The target was L-dopachrome isomerase from Pusillibacter faecalis.

Target sequence: MPHIQVNATCPIDREQEQQLIAQIGDAISLLPGMKAEYLMIRLEDDCRLFFGGTGSCAFVEIDRFGRIPEEASQALTERLSDILERVLDISRDRMYLKYTENPYWGCHGRNF

Starting nanobody, numbered sequentially along the chain: EVQLVESGGGLVQAGGSLRLSCVASGITVEDEVMAWYRQPPGNERDWVATIYDDLLKYADSVKGRFTVSRDNAKNTLYLQMNSLEPEDTATYYCWDAMEDIWGQGTLVTVSS

This is the structural model for those sequences.
Amino acid sequence: MPHIQVNATCPIDREQEQQLIAQIGDAISLLPGMKAEYLMIRLEDDCRLFFGGTGSCAFVEIDRFGRIPEEASQALTERLSDILERVLDISRDRMYLKYTENPYWGCHGRNF
Amino acid sequence: EVQLVESGGGLVQAGGSLRLSCVASGITVEDEVMAWYRQPPGNERDWVATIYDDLLKYADSVKGRFTVSRDNAKNTLYLQMNSLEPEDTATYYCWDAMEDIWGQGTLVTVSS
């Protein structure tokens, strides 16, 4: 029931895609009670994002059912920023990460 | 391998109380999104309550009367039902939402 969407201005090739899926999958365990098998990852490349300055940028959305502890969110932000910097060559100065706690989530045709 | 076993159902007079138990094996209830559902005779299963981490949710029809809790040492989920009404008559099920595993249910009959 976690969902992470990466929106990047740069293209994402097949090798980069595989690296992102693997490394973001490993990173989700920083959120308590989360497992990589529950994570849905959405990658959007060639996005029309306009952020002051020049060079590639990214907007990352992290959605979760339930609470996101502050310390866990800080750890995940650091980890995701490192991943995007290393894999996509996007400066951490050109990223926003937004966390959303969701009181409603559905799977198997039912809400919980 | 994963099993949920409900117990504690029975016949009770209106205004009475019951506590249902759901003993789990093959999972750790503390780590899971756990819920109670109920199926009134001849009807579909209706959501009753959810517990995940420190998040507790209740259907409007049971708020203030029912309390969901867990005992992590016993790997057991509970539903405390107070001020029972004939409309609460149903088979009660515990559900592990992410694994999509149901118990066999326990029958609660509330007589007027």

Every structure and binding outcome here was computed, and none was measured.

## Design 1: positions 31 and 52

The predicted effect of Asp31His and Tyr52Phe on binding was positive. In CDR1, Asp31 had only grazed the target's Gly33, whereas histidine lay against both Pro32 and Gly33. In CDR2, Phe52 gave up tyrosine's hydrogen bond to the target's Arg64 but packed against that residue and Gly66, while keeping Met1, Met34 and Phe65. Broader packing probably helped, though neither substitution could be credited alone. This design became the parent, the best so far and the basis for further substitutions.

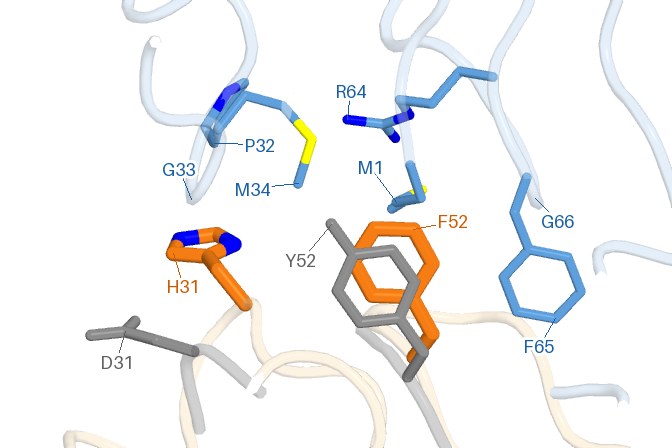
Tyr52Phe and Asp31His, with old side chains in gray, new ones in orange, and target residues including Pro32, Gly33, Arg64 and Phe65 in blue. Only one of the repeated predictions is pictured each time, with dashes for its possible hydrogen bonds; a bond that most other predictions lack is treated as absent in the text.

## Design 2: position 99

Following Glu99Tyr, the nanobody was predicted to bind more strongly. The CDR3 glutamate had hydrogen-bonded to the target's Tyr38, but it also sat near a like charge, Glu37. Tyrosine formed hydrogen bonds with Lys35, Glu37 and Tyr38 and packed against Tyr38 as well. The gain plausibly came from relieving repulsion while offering both a ring and a polar group. This became the parent.

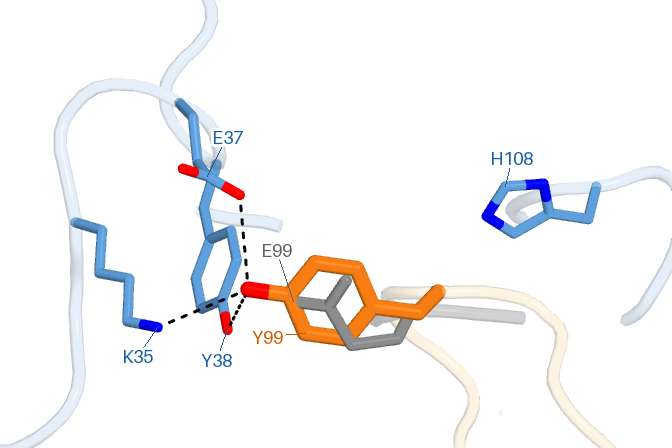
Glu99Tyr with the target's Lys35, Glu37, Tyr38 and His108.

## Design 3: positions 52 and 95

In the variant with Phe52Asn and Trp95Gln, predicted recognition of the target was about equal to the parent's. Asn52 still touched the target's Phe65 and hydrogen-bonded to Arg64, but no longer reached Met1, Met34 or Gly66. In CDR3, Gln95 only brushed the target's Arg110, on which tryptophan had rested. New packing elsewhere, including the binder's Val33 on Met1 and its Tyr37 on Arg110, may have offset the loss of the rings. The parent was kept.

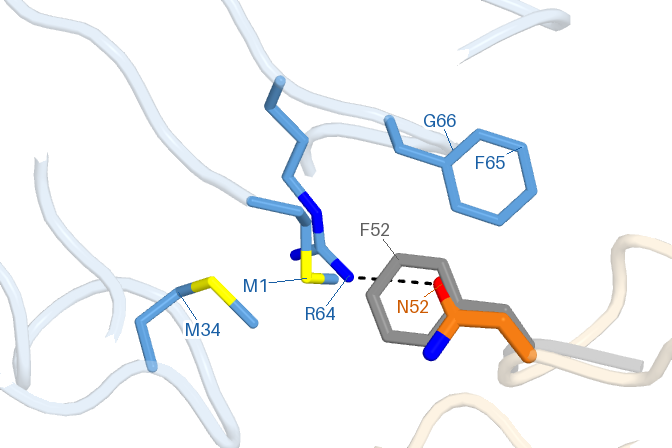
Phe52Asn with the target's Met1, Met34, Arg64, Phe65 and Gly66.

## Design 4: position 55

Relative to the parent, Leu55Phe made the modelled interaction stronger. This CDR2 leucine had touched only the target's Phe65, while phenylalanine extended to Gly66, Arg67 and Pro103. A broad, flat ring suits aromatic and proline neighbours, and the extra coverage apparently outweighed the hydrogen bonds lost from the binder's Glu32 to Tyr38 and its Tyr99 to Glu37. Phe55 was carried forward.

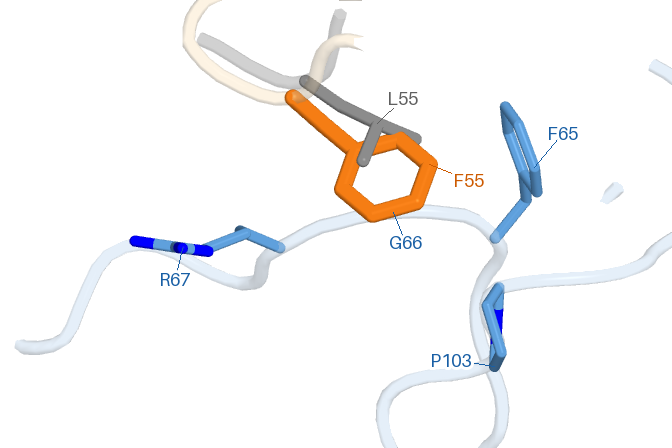
Leu55Phe with the target's Phe65, Gly66, Arg67 and Pro103.

## Design 5: positions 55 and 98

The binder was changed by Phe55Met and Met98Asn, and what followed for predicted binding was severe impairment. Met55 kept the target's Phe65, Gly66 and Pro103 but lost Arg67. In CDR3, Met98 had packed against the target's Met1, Tyr38 and Phe112, with its backbone hydrogen-bonded to His108. Asparagine retained only Tyr38. A short, polar side chain was probably a poor filler for that largely nonpolar space, although either substitution could have contributed. The parent stayed.

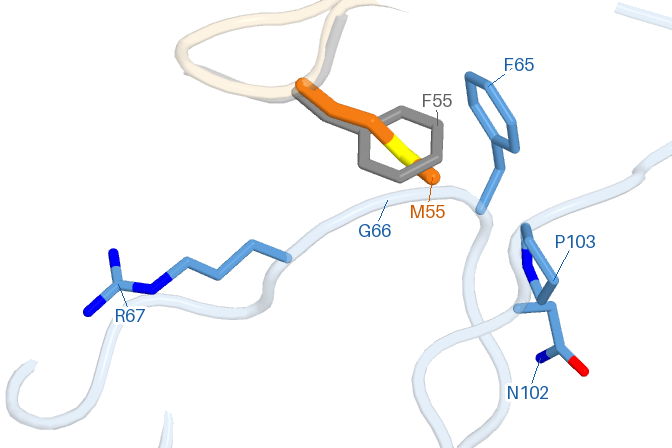
Phe55Met with the target's Phe65, Gly66, Arg67, Asn102 and Pro103.

## Design 6: positions 55, 97 and 100

The effect of Phe55Met, Ala97Val and Asp100His on computed binding was strongly negative. Met55 again missed the target's Arg67. In CDR3, Val97 and His100 kept their predecessors' contacts, but neighbouring Met98 lost its hold on the target's His108 and Phe112. The binder's Arg45 also came near the like-charged Arg110. Branched valine may have nudged the loop out of place, though its role was not isolated. None of these substitutions was kept.

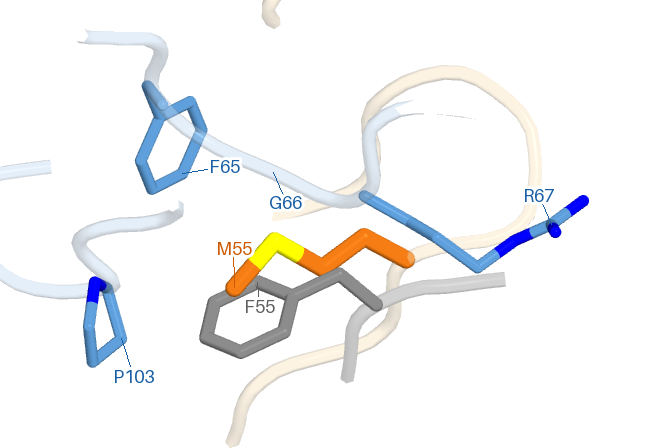
Phe55Met beside the target's Phe65, Gly66, Arg67 and Pro103.

## Design 7: positions 52, 55 and 97

Following Phe52Trp, Phe55Tyr and Ala97Val, the nanobody was expected to bind much more weakly. Trp52 added the target's Gly33 to its contacts, but the binder's His31 lost both Gly33 and Pro32, as though displaced by the larger ring. Tyr55 lost the target's Pro103. Val97 kept its own contacts, yet once more the binder's Met98 left Phe112 and its Arg45 approached Arg110. Added bulk seemed to disturb neighbouring contacts, and the parent was retained.

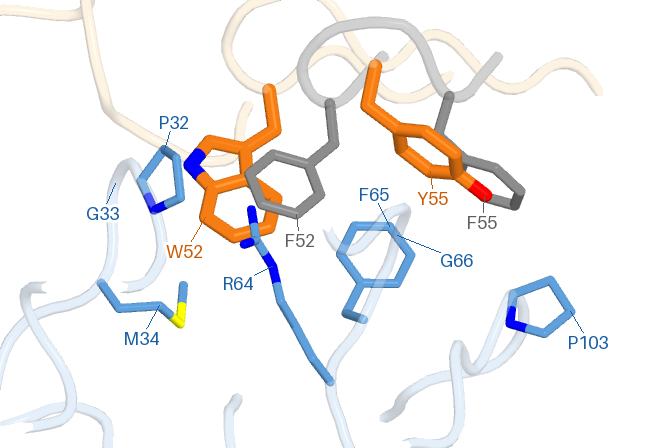
Phe52Trp and Phe55Tyr with target residues including Gly33, Met34, Phe65 and Pro103.

## Design 8: positions 31 and 99

In the variant with His31Arg and Tyr99Phe, predicted recognition was far poorer than in the parent. Arg31 made only glancing contact with the target's Gly33, where histidine had covered Pro32 and Gly33. Phe99 lost the hydrogen bonds to the target's Lys35 and Tyr38, and even its packing disappeared. That suggested the hydroxyl had helped hold the ring in place, although the two losses could not be weighed separately. The parent stood.

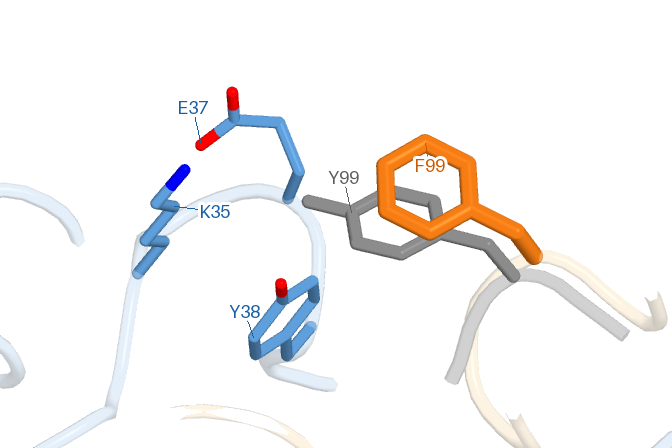
Tyr99Phe with the target's Lys35, Glu37 and Tyr38.

## Design 9: positions 50, 55 and 97

Relative to the parent, Thr50Ser, Phe55Thr and Ala97Ser made the predicted interaction much weaker. The complex could not be modelled reliably, so the new contacts were unknown. In the parent, Thr50 of CDR2 had touched the target's Phe65 and Phe112, Phe55 had covered the patch around Phe65, and Ala97 had met Phe112. Removing nonpolar surface around both target rings at once was a plausible cause. The design was set aside.

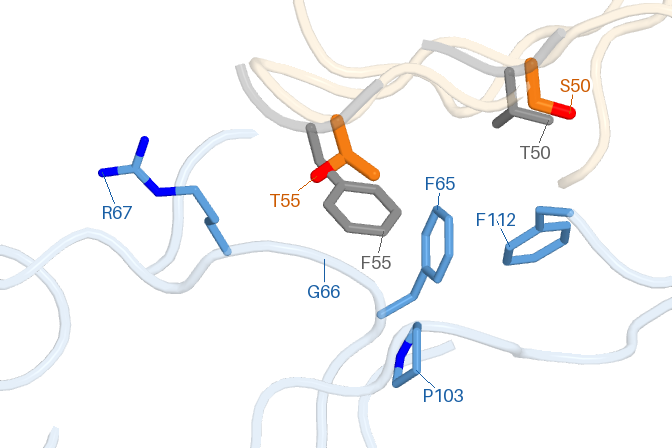
Phe55Thr and Thr50Ser with the target's Phe65, Gly66, Arg67, Pro103 and Phe112.

## Design 10: positions 32, 57 and 97

The binder was changed by Glu32Ile, Lys57Arg and Ala97Gly, and the predicted result was enhanced binding. In CDR2, Arg57 preserved lysine's hydrogen bonds to the target backbone at Pro103 and Phe112 and added packing against Tyr104, a natural partner for its flat guanidinium group. Gly97 kept the backbone bond to the target's His108, though it and Met98 both lost Phe112. Ile32 made no lasting contact, and glutamate had made little. The binder's Tyr99 also regained its bond to Glu37. Arginine offered the most visible explanation, but was never tested alone. All three substitutions entered the new parent.

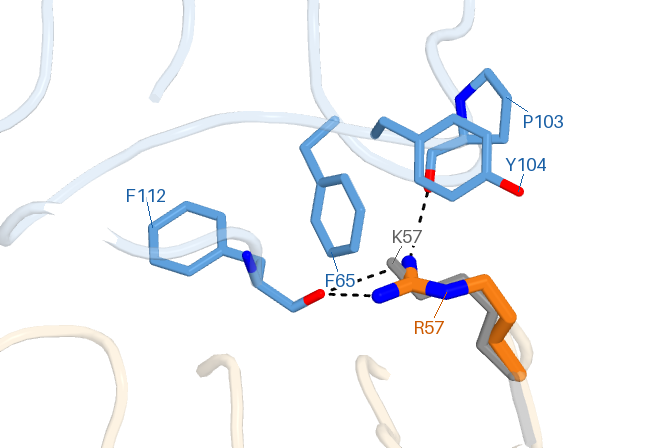
Lys57Arg with the target's Phe65, Pro103, Tyr104 and Phe112.

## Design 11: positions 28 and 34

The predicted effect of Thr28Asp and Met34Leu on binding was essentially neutral. Neither of these CDR1 positions engaged the target consistently before or after, which fitted the outcome. The parent was unchanged.

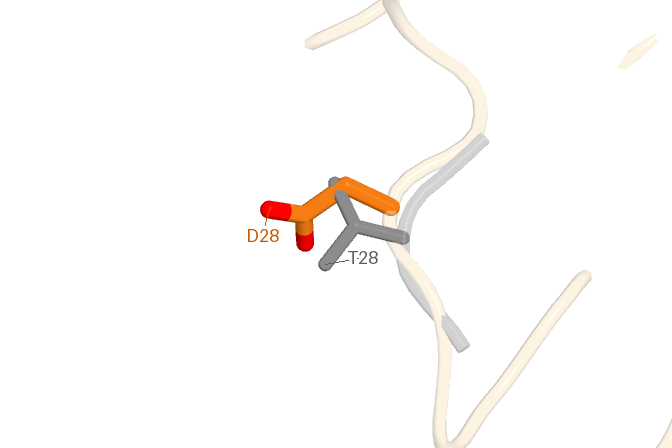
Thr28Asp, with no target residue close enough to be drawn.

## Design 12: position 97

Following Gly97Trp, the nanobody bound far more weakly in the prediction. Tryptophan did find packing, against the target's Tyr38, Cys107 and Phe112. However, the backbone bonds from binder positions 97 and 98 to His108 vanished, as did the contact of Trp95 with Phe112 and the bond from Tyr99 to Glu37. This single substitution suggested that a large side chain here pried CDR3 out of its seat, costing more than it added. Gly97 stayed.

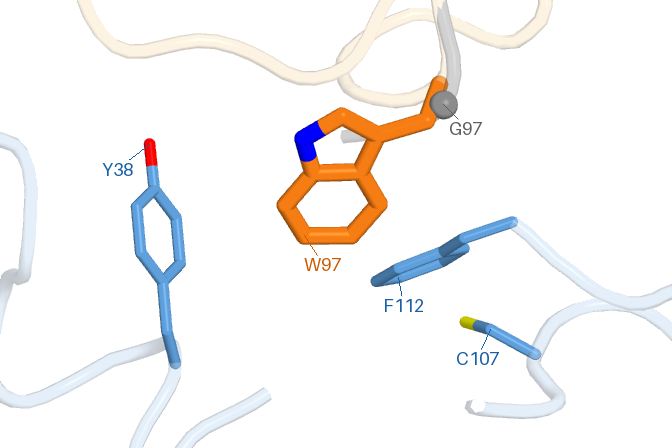
Gly97Trp with the target's Tyr38, Cys107 and Phe112.

## Design 13: positions 33, 52 and 98

In the variant with Val33Ser, Phe52Trp and Met98Leu, computed recognition was much poorer than in the parent. No dependable binding arrangement emerged, so any explanation rested on the old contacts. Val33 in CDR1 had bridged the target's Phe65 and Phe112, a role ill suited to serine. Trp52 might have crowded the region around the target's Met34, and branched Leu98 might have fitted Tyr38 less well than flexible methionine. The parent was kept.

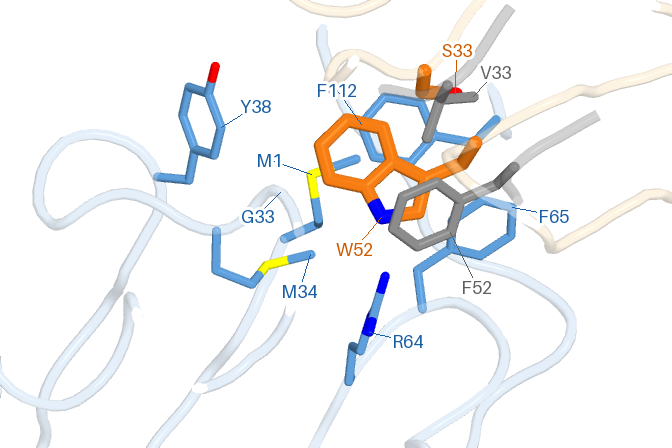
Phe52Trp and Val33Ser with target residues including Met1, Met34, Phe65 and Phe112.

## Design 14: positions 52 and 95

Relative to the parent, Phe52Leu and Trp95Tyr made the modelled interaction weaker. Leu52 held the target's Met1 and Phe65 but lost Met34 and Arg64. Tyr95 packed against the target's Arg110 and hydrogen-bonded to it, but lost Phe112, and the framework residue Trp102 slipped off Arg110. Thinner packing may have been responsible, yet the contacts did not fully explain why this pair suffered when the smaller pair in design 3 had not. Neither substitution was adopted.

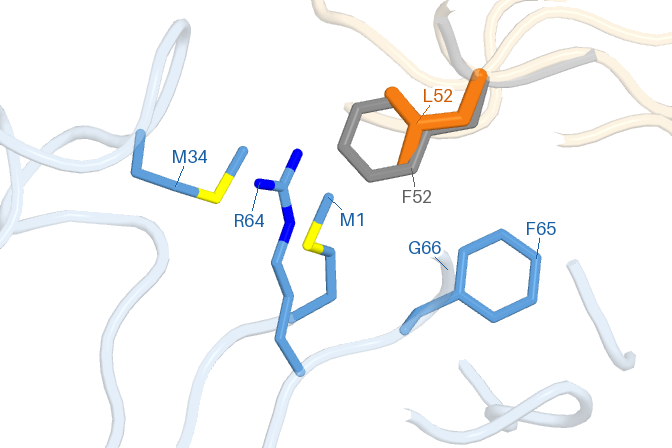
Phe52Leu with the target's Met1, Met34, Arg64, Phe65 and Gly66.

## Design 15: positions 55 and 95

The binder was changed by Phe55Gly and Trp95Gln, and predicted binding was heavily impaired. Gly55 abandoned the target's Phe65, Gly66 and Pro103, while Gln95 lost Phe112 and scarcely reached Arg110. The binder's Arg57, Gly97 and Trp102 also lost contacts, and a new salt bridge from its Asp53 to Arg64 did not compensate. Since Gln95 had been tolerated in design 3, the missing ring at 55 was the likelier cause, though the background differed. The parent remained.

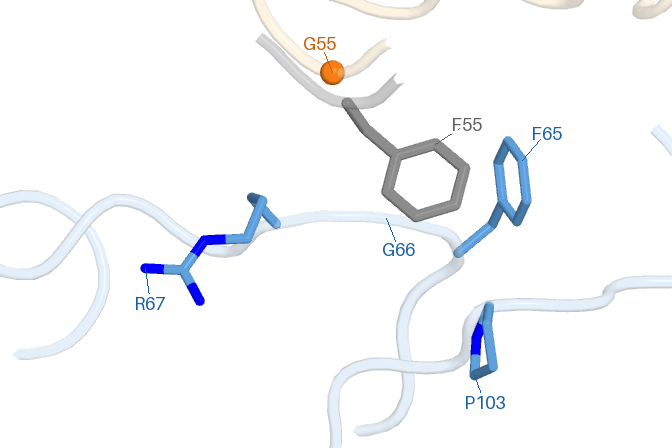
Phe55Gly with the target's Phe65, Gly66, Arg67 and Pro103.

## Design 16: positions 28 and 56

The effect of Thr28Asp and Leu56Ile on predicted binding was about neutral. Neither position had a persistent target contact with either side chain, even though 56 lay between the interface residues Phe55 and Arg57 in CDR2. The parent was retained.

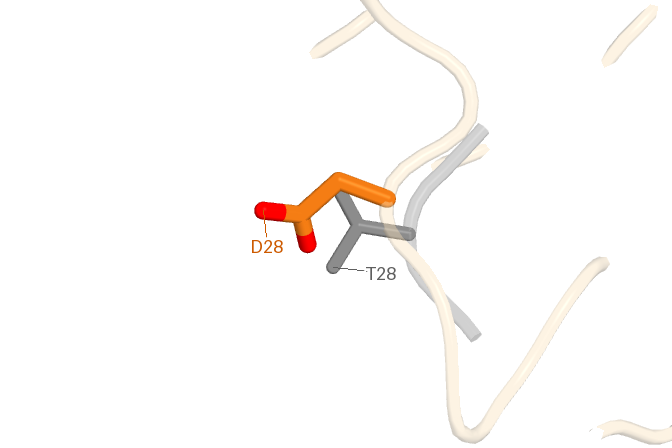
Thr28Asp, with no target residue near enough to appear.

## What this target wanted

The best overall was design 10, predicted to bind far better than the starting nanobody and modelled with a confident interface. It carried Asp31His, Glu32Ile, Tyr52Phe, Leu55Phe, Lys57Arg, Ala97Gly and Glu99Tyr.

Final sequence: EVQLVESGGGLVQAGGSLRLSCVASGITVEHIVMAWYRQPPGNERDWVATIFDDFLRYADSVKGRFTVSRDNAKNTLYLQMNSLEPEDTATYYCWDGMYDIWGQGTLVTVSS

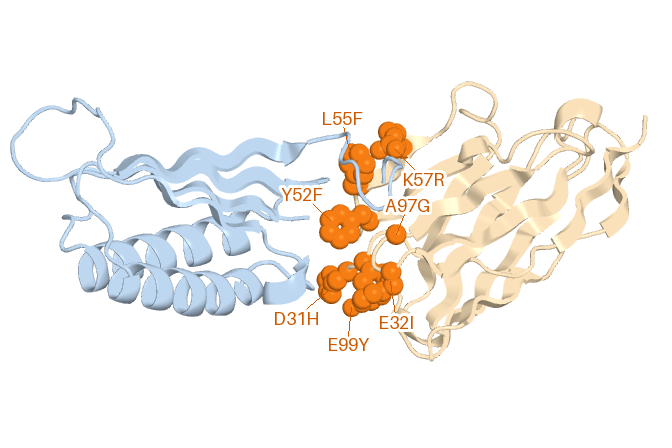
The whole final complex, with the target in pale blue, the binder in pale orange and side chains that differ from the start as orange spheres.

The predictions favored nonpolar cover for the target's Phe65 and Phe112, supplied by the binder's Val33, Thr50, Phe52, Phe55 and Trp95. The clearest case was phenylalanine at 55, which improved on leucine by itself, and every design that later replaced it fared much worse, always alongside other substitutions. Positions 52 and 95 were less settled, since asparagine and glutamine were tolerated there together. Around this core, the best design placed His31 against the target's Pro32 and Gly33, Asp54 in a salt bridge with Arg67, and Arg57 against Tyr104 and the nearby backbone.

In CDR3, the predictions favored glycine or alanine at 97, apparently leaving the loop's backbone free to bond with the target's His108. They also favored keeping Met98 against Tyr38, and a tyrosine at 99 that could both pack and hydrogen-bond near Glu37 and Tyr38. The binder's Asp100 and Trp102 completed the interface at His108 and Arg110.

The choices to avoid, by these predictions, were a bulky side chain at 97, a negative charge at 99 and, less certainly, tryptophan at 52 or loss of the hydroxyl at 99. The substitutions tried at binder positions 28, 34 and 56, which made no steady contact, offered no predicted gain.